# A nanobody against a MazF family transcriptional regulator

The target was a MazF family transcriptional regulator.

Target sequence: MNFMQISYKQGDIIFVPYPYTDLTQTKKRPVIIISKNQINKENYIVAKITSVIRNDEFSFVLHEKDLDTKLNKPSEVRTNEIFTIHKTLVIKKFARLTKSVLKELTTKIQDNISTE

Starting nanobody: QVQLVEYGGGSVQAGGYLRLSCVASGSLSSFFFMGWYRQAPGKERELVASIYGPSYANYADSVKGRFTISRDNAKNTVYLQMNSLKPEDTAVYYCAAATADNLSKFYWGQGTQVTVSS

The predicted pose of the binder on its target:
């Protein structure tokens, strides 16, 4: 039995439907999968990506060398905007973080929520 | 309790057309996302078409230009117009939906069989 199974992985940047209209005329929103592959059964844990660069304590700015695909515009991961989506909401994969950058990102997210 | 019911499946000759409908009930909230998925024997369930927000539609490459998704929000109903049908479109077609306030929860219909013979 052969399956064609689309399975996204930790470090993938994917497009998902967004619940409310924003002012950018974008039909979908990019997010990055931060959850480990072993726990990605029905859902992914994701962090929001935005082109509004704030350079604040929650900004993780993405550079072209951090991705396997060229960025259309400057973007950052919002390391404090974490949510869960059902895997069937994924429209498509856009890009993938390099392994080293993914480790930096997940460390930053962990630092935001670790116990003191 | 949310329920989704598909209508309009059946058998057609290649080159024919079918129109599927899916009626959602049991929720006071309107669905943000509604879509059609299909599963052929021995294959994984795959997205066929989805509609979200005001009228944003997305299609699998294999059906683009042949299928059209639309919705009637007043009736909580989503439609799939399937034109120029091919034998590879043969599958069970499932309606699915998600609300804006919980993107981790998906609601599924029981499915309707579509069979396209050459």
């Amino acid at each position: 039995m052969n399956f064609m199974q689309i399975s996204y992985k930790q470090g993938d940047i994917i497009f998902v439907p967004y619940p409310y209209t924003d002012l950018t005329q974008t039909k979908k929103r990019p997010v990055i999968i931060i959850s480990k592959n072993q726990i990605n059964k029905e859902n992914y844990i994701v962090a929001k990506i935005t082109s509004v660069i704030r350079n604040d304590e929650f900004s993780f700015v993405l550079h072209e060398k951090d991705l396997d695909t060229k960025l259309n515009k400057p973007s950052e991961v919002r390391t404090n905007e974490i949510f869960t989506i059902h895997k069937t909401l994924v429209i498509k994969k856009f890009a993938r973080l390099t392994k080293s950058v993914l480790k930096e990102l997940t460390t930053k997210i962990q630092d935001n929520i670790s116990t003191e | 309790q949310v329920q989704l019911v598909e209508y309009g499946g059946g058998s057609v000759q290649a080159g024919g057309y079918l129109r599927l409908s899916c009626v959602a009930s049991g929720s006071l909230s309107s669905f943000f996302f509604m879509g059609w998925y299909r599963q052929a024997p021995g294959k994984e369930r795959e997205l066929v078409a989805s509609i979200y927000g005001p009228s944003y539609a997305n299609y699998a490459d294999s059906v683009k230009g042949r299928f059209t998704i639309s919705r009637d929000n007043a009736k909580n109903t989503v439609y799939l117009q399937m034109n120029s049908l091919k034998p590879e479109d043969t599958a069970v077609y499932y309606c699915a939906a998600a609300t804006a306030d919980n993107l981790s929860k998906f609601y599924w219909g029981q499915g309707t069989q579509v069979t396209v013979s050459s």

Every structure and outcome described here reflects a computed prediction of the interface, not a laboratory measurement.

## The CDR loops around target Pro17, Lys27 and Leu89

The first mutant was Y56D/F106Y (numbering is sequential along each chain, not by an antibody scheme). Binder Tyr56, in CDR2, had rested on target Lys27, and Phe106, in CDR3, on target His86, Thr88 and Leu89. Against the running best, then the starting design, the mutant lost on predicted affinity. It could not be placed reliably on the target. Lost ring packing at 56 or an added hydroxyl at 106 may have been responsible.

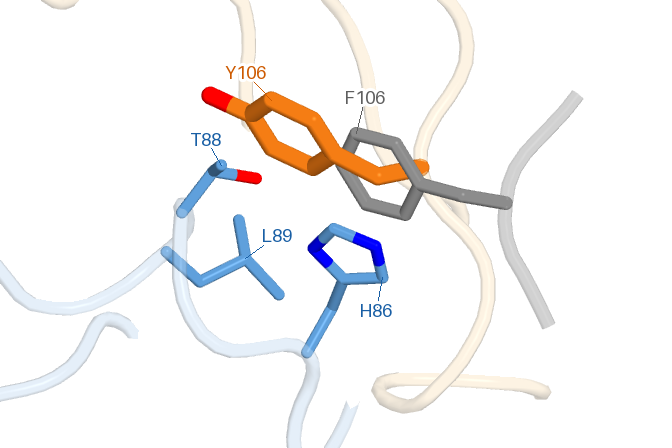
F106Y beside target His86, Thr88 and Leu89, with the old side chain gray, the new one orange and target residues blue. Here and below, any dashes link polar atoms that lie close in one sampled model; only those that persist from model to model count as bonds in the text.

N58Y/L103V changed CDR2 Asn58, which had grazed target Ile91, and CDR3 Leu103, which had packed against target Pro19, Ile85 and Leu89 and shared a backbone hydrogen bond with His86. The pair was predicted to make the nanobody bind worse. No dependable pose emerged. The shorter valine may have failed to span that nonpolar patch, although the bulky tyrosine could also have interfered.

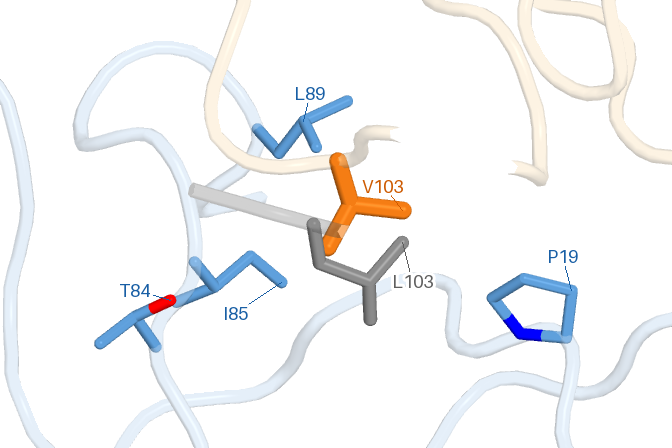
L103V with target Pro19, Thr84, Ile85 and Leu89.

F32S/P54M/Y56H/S104G involved all three CDRs. Binder Phe32 had covered target Pro17, Tyr18 and Pro19, while binder Tyr56 and Ser104 had met target Lys27 and Thr84, respectively; Pro54 had no regular partner. In the modelled complex, the mutant bound less favorably than the running best. Its placement was uncertain. Serine plausibly gave up the packing of an aromatic ring on prolines, and glycine may have loosened CDR3.

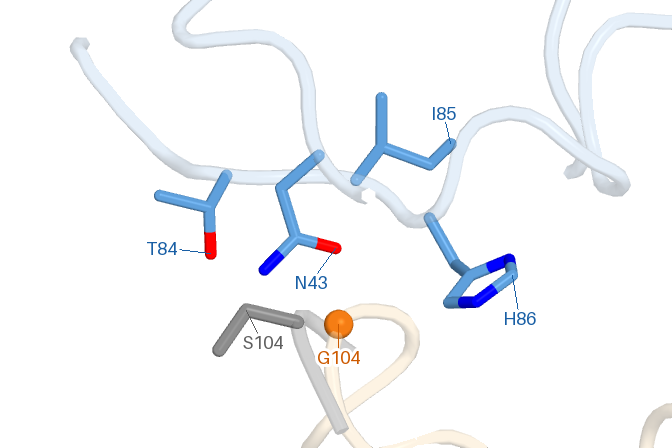
S104G with target Asn43, Thr84, Ile85 and His86.

F33I/Y52F altered two binder rings lying against target Pro17. Phe33, in CDR1, had also touched target Leu89, while Tyr52, in CDR2, had reached target Ile91 and Lys27 and hydrogen-bonded to the lysine's backbone. The mutant lost to the running best on computed affinity. No clear binding geometry was found. Phenylalanine lacks the hydroxyl for that bond and isoleucine lacks a flat face, but their effects could not be separated.

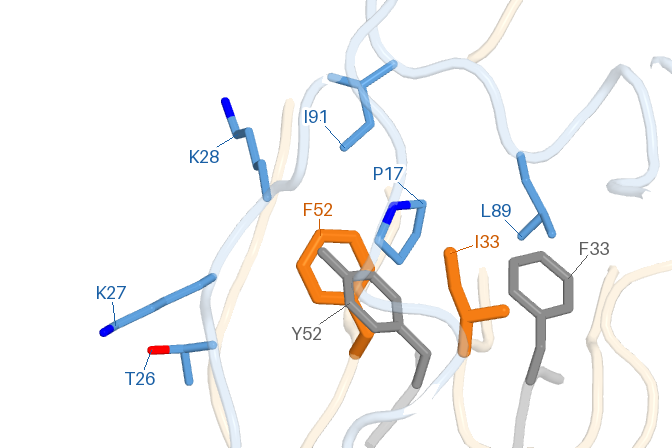
Y52F and F33I among target residues including Pro17, Lys27, Leu89 and Ile91.

A57T replaced a CDR2 alanine that had made no lasting contact with the target. The nanobody was predicted to bind about as well as before, and the mutation was not kept. Thr57 likewise stayed off the target, which probably explains the tie, although neighboring Tyr56 gained packing against target Thr26.

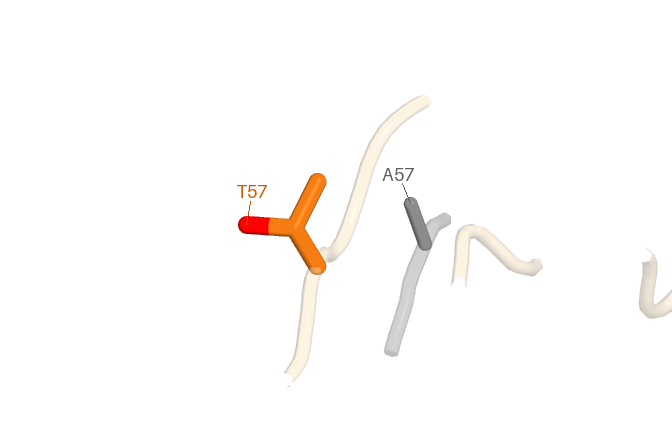
A57T, with no target residue near enough to be drawn.

F33M put a flexible nonpolar chain in place of the CDR1 ring that had touched target Pro17 and Leu89. In the model, the mutant bound about as favorably as the running best, which stayed unchanged. Met33 only brushed target Leu89, binder Tyr52 lost its packing and hydrogen bond with target Lys27, and framework Glu44 left target Gln5. The tie suggested that these contacts contributed little on balance.

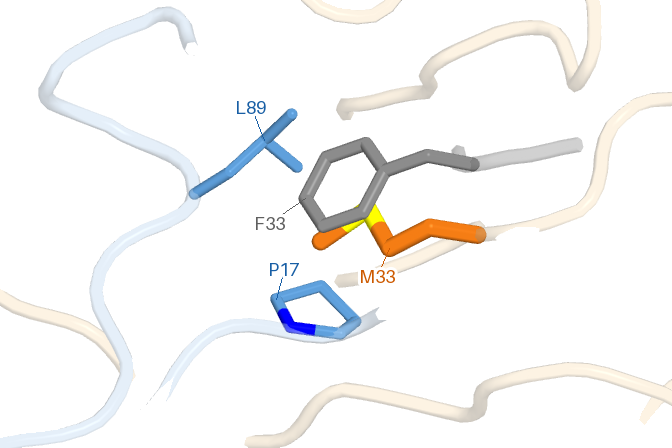
F33M with target Pro17 and Leu89.

## CDR3, target Pro19 and the Thr84–His86 strand

L103F/S104R enlarged adjacent CDR3 residues, Leu103 from its seat on target Pro19, Ile85 and Leu89, and Ser104 from its place against target Thr84. Against the running best, the mutant lost on predicted affinity. Its pose was unresolved. Larger side chains may have pushed the loop off the target strand, straining the backbone hydrogen bond to His86.

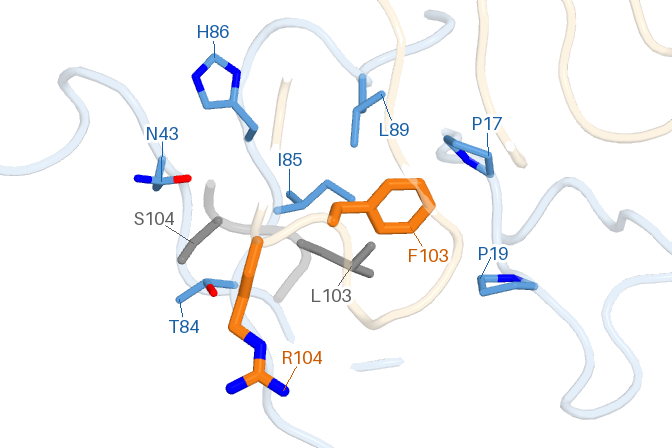
L103F and S104R near target Pro19, Asn43, Thr84, Ile85, His86 and Leu89.

A100P/K105L also lay in CDR3, where Ala100 had just reached target Pro19 and Lys105 had no consistent contact. The mutations were predicted to make the nanobody bind better, and both were carried forward. Pro100 now packed against target Pro19, whereas Leu105 remained unengaged. The pose shifted: binder Phe32 reached target Thr26, and framework Tyr37 met target Phe3 and hydrogen-bonded to the side chain of target Thr88 instead of its backbone. Binder Phe33 left target Pro17, and binder Glu44 left target Gln5. Proline may have stiffened the loop while adding nonpolar contact, but removing the lysine's charge could also have helped.

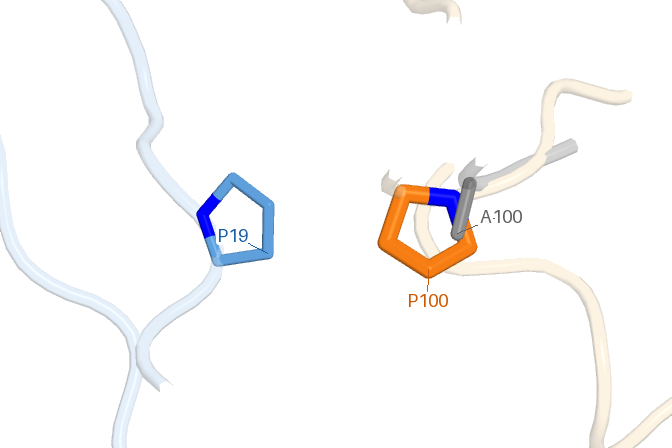
A100P with target Pro19.

P54V/Y56I/L103I/S104K was built on this new running best. In CDR2, Pro54 had skimmed target Leu23 and Thr24, and Tyr56 had lain on target Thr26. In CDR3, Leu103 had engaged target Ile85 and the His86 backbone, while Ser104 had nestled against target Asn43, Thr84 and Ile85, hydrogen-bonding to Thr84. In the computed complex, the mutant bound far less favorably than the running best. With no trustworthy pose the cause stayed open, though a long lysine seemed ill suited to serine's close quarters.

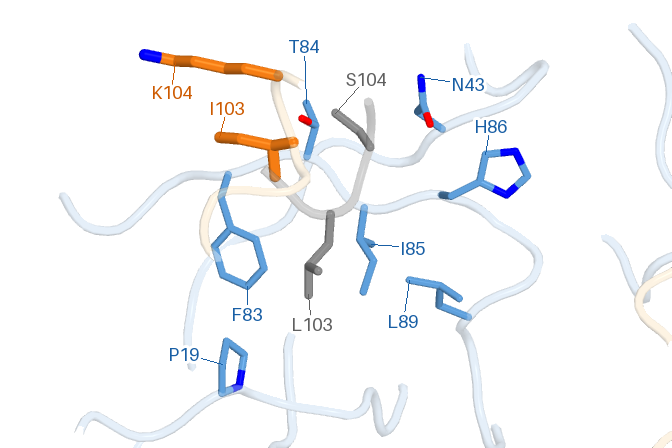
L103I and S104K, laid onto the earlier design's pose, near target Asn43, Thr84, Ile85 and His86.

F106L, on its own, replaced the CDR3 ring that now lay against target His86 and Leu89. The mutant won on predicted affinity by a large margin and became the running best. Leu106 packed against His86 alone, and binder Tyr52 exchanged target Leu89 for Ile91. These modest contact changes did not explain so large a gain. Possibly a smaller nonpolar side chain fitted beside the histidine with less strain.

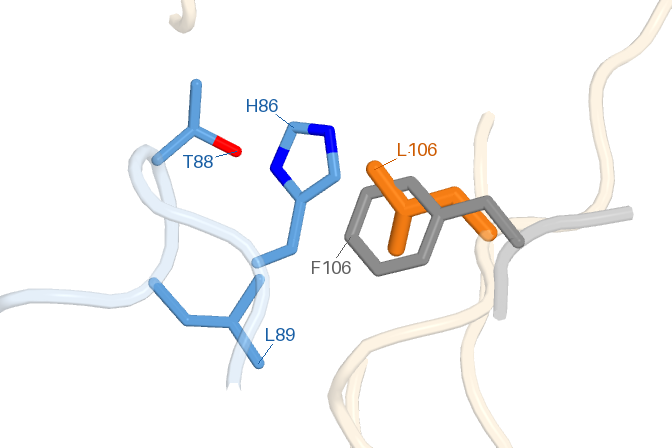
F106L with target His86, Thr88 and Leu89.

F32V/F33L/N102V/L103P combined changes in CDR1 and CDR3. Binder Phe32 had spanned target Pro17, Tyr18, Pro19 and Thr26, and Phe33 had touched target Leu89. Binder Asn102 had grazed target Thr84, and Leu103 had held target Ile85, Leu89 and the His86 backbone. The mutant was predicted to bind much worse. It found no well-defined position. Proline has no amide hydrogen and restricts the backbone, so it may have broken the pairing with His86, while valine at 32 offered much less surface than a ring.

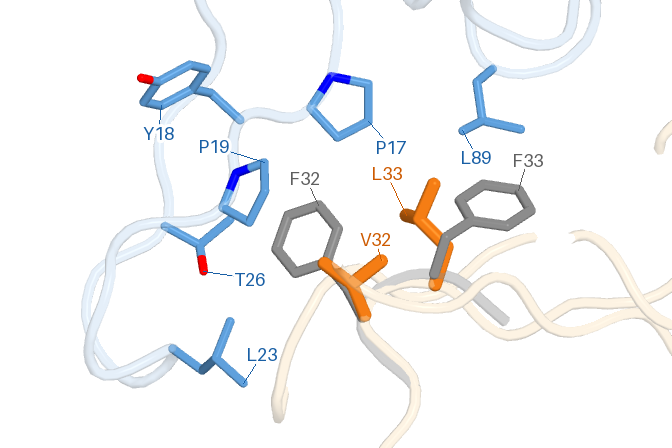
F32V and F33L, laid onto the earlier design's pose, near target Pro17, Tyr18, Pro19, Thr26 and Leu89.

N102E introduced a negative charge where binder Asn102 had lightly touched target Thr84. In the model, the mutant bound less favorably than the running best. Glu102 made no sustained contact, and binder Tyr52 lost its packing against target Ile91. An unpartnered charge at the rim, or a change in the loop's preferred shape, may account for the loss.

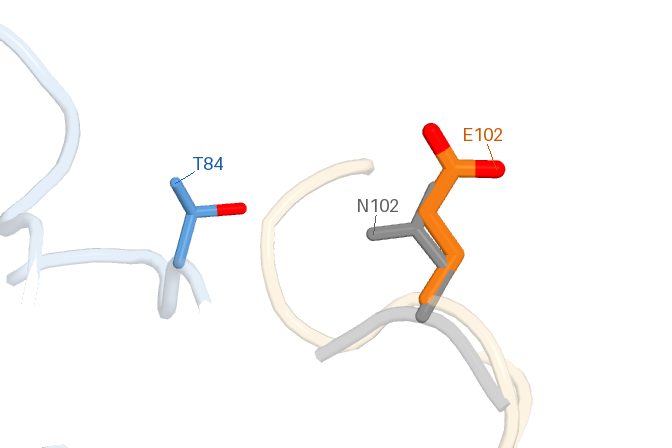
N102E with target Thr84.

## CDR1 and CDR2 beside target Thr26

F32M/G53R/Y56L/S104E changed several binder residues around target Thr26. Phe32 had touched it along with target Pro17 through Pro19, Gly53 had brushed it, and Tyr56 had packed against it and hydrogen-bonded to its backbone. Binder Ser104 had bonded to target Thr84. Against the running best, the mutant lost heavily on predicted affinity. Its contacts could not be assigned with confidence. Long charged chains in place of glycine and serine may have crowded the interface, compounding the loss of the aromatic rings.

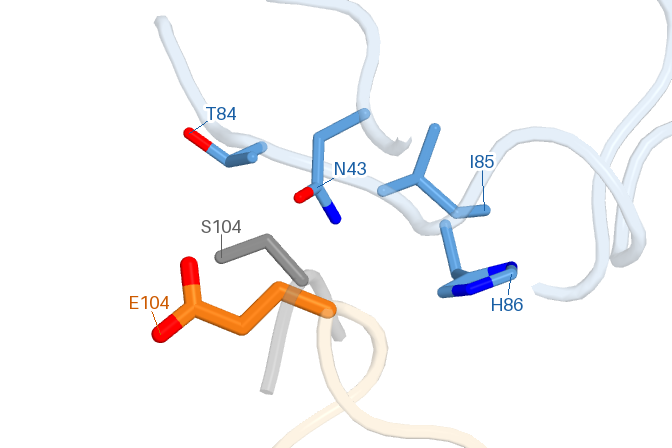
S104E with target Asn43, Thr84, Ile85 and His86.

L28I/P54T/Y56F/N58I centered on CDR2. Binder Pro54 had skimmed target Leu23 and Thr26, Tyr56 had its packing and hydrogen bond at target Thr26, and Asn58 had just reached target Ile91; CDR1 Leu28 had no stable contact. The set was predicted to improve binding, and all four mutations entered the running best. Phe56 gave up the hydrogen bond but packed against target Thr26, Lys28 and Ile91, and Ile58 joined it on Ile91. Thr54 only grazed target Thr24, and binder Ile28 remained unengaged. Binder Tyr52 switched from target Ile91 back to Leu89, which binder Leu103 no longer touched. Nonpolar cover for Ile91 was a plausible source of the gain, though none of these mutations was tested alone.

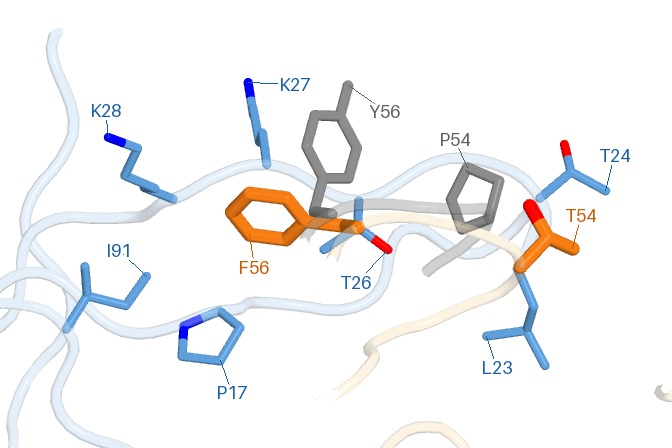
Y56F and P54T among target residues including Leu23, Thr24, Thr26, Lys28 and Ile91.

F32L/S104F removed the CDR1 ring from target Pro17, Tyr18, Pro19 and Thr26, and placed a ring where binder Ser104 had met target Asn43, Thr84 and Ile85. In the modelled complex, the mutant bound far less favorably than the running best. No convincing arrangement appeared. Leucine may have covered the prolines poorly, and phenylalanine, unable to keep serine's hydrogen bond, may have lacked room.

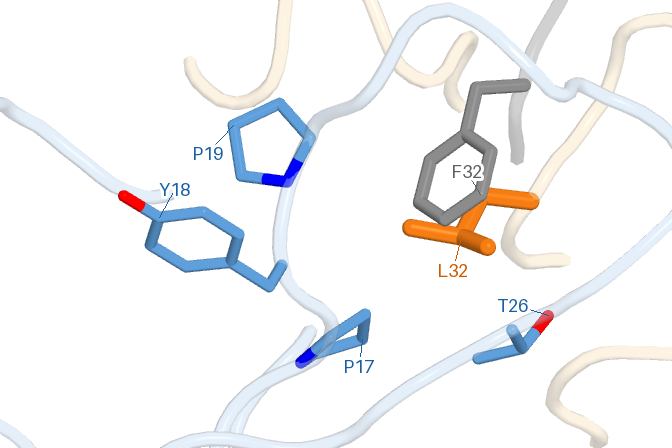
F32L with target Pro17, Tyr18, Pro19 and Thr26.

G53K/F56P/L103A/S104N altered CDR2 and CDR3 together. Binder Gly53 had lightly touched target Leu23 and Thr26, Phe56 had rested on target Thr26, Lys28 and Ile91, and binder Leu103 and Ser104 had lined the target strand from Thr84 to His86. The mutations were predicted to make binding much worse. The pose was too uncertain to interpret. Proline and alanine probably gave up packing, while lysine and asparagine may have been too large for their sites.

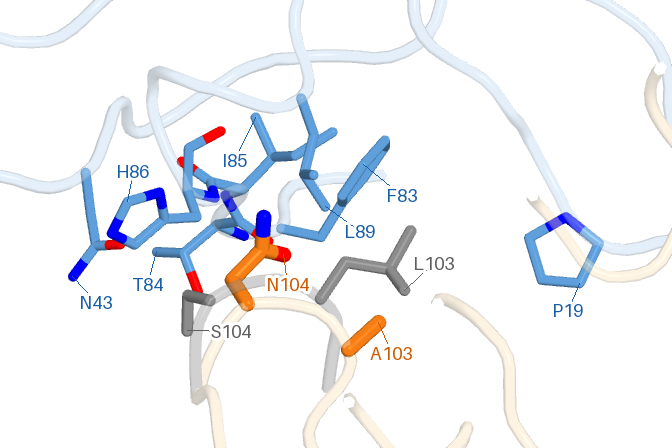
S104N and L103A, laid onto the earlier design's pose, near target Asn43, Thr84, Ile85 and His86.

## The interface as a whole

The best design overall carried L28I/P54T/Y56F/N58I/A100P/K105L/F106L. It was predicted to bind far better than the starting nanobody, and its interface was modelled with confidence.

Final nanobody: QVQLVEYGGGSVQAGGYLRLSCVASGSISSFFFMGWYRQAPGKERELVASIYGTSFAIYADSVKGRFTISRDNAKNTVYLQMNSLKPEDTAVYYCAAATPDNLSLLYWGQGTQVTVSS

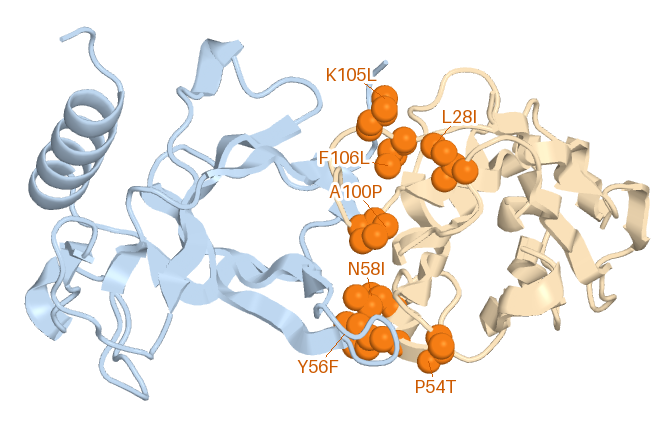
The final complex, with the target pale blue, the binder pale orange and side chains that differ from the start as orange spheres.

The predictions favored a CDR3 fitted closely to the target's Thr84–His86 strand. Binder Leu103 supplied nonpolar contact with Ile85 and a backbone hydrogen bond with His86, while small, polar Ser104 bonded to Thr84. At binder position 106 they strongly preferred leucine to phenylalanine, the only gain traced to a single mutation. Binder Pro100, introduced together with Leu105, ended up against target Pro19 and Leu23.

Elsewhere they favored aromatic and aliphatic cover: binder Phe32 over target Pro17 through Pro19, Tyr52 on target Pro17 and Leu89, and binder Phe56 and Ile58 around target Ile91. Binder position 33 accepted either phenylalanine or methionine in the starting design. The framework also took part, although it was never mutated. Its Tyr37 and Leu47 met target Thr88, while Tyr37, Glu44 through Glu46 and Trp108 lay against the target's N-terminus, with binder Arg45 making backbone hydrogen bonds to target Asn2 and Met4.

The predictions disfavored glutamate at binder position 102 and every mutant that replaced Phe32, Gly53, Leu103 or Ser104. Because those replacements always came with other mutations, the case for each residue remained circumstantial. On that evidence, the favored course was to keep the ring at 32 and the leucine at 103, and to avoid bulky or charged side chains at 53 and 104.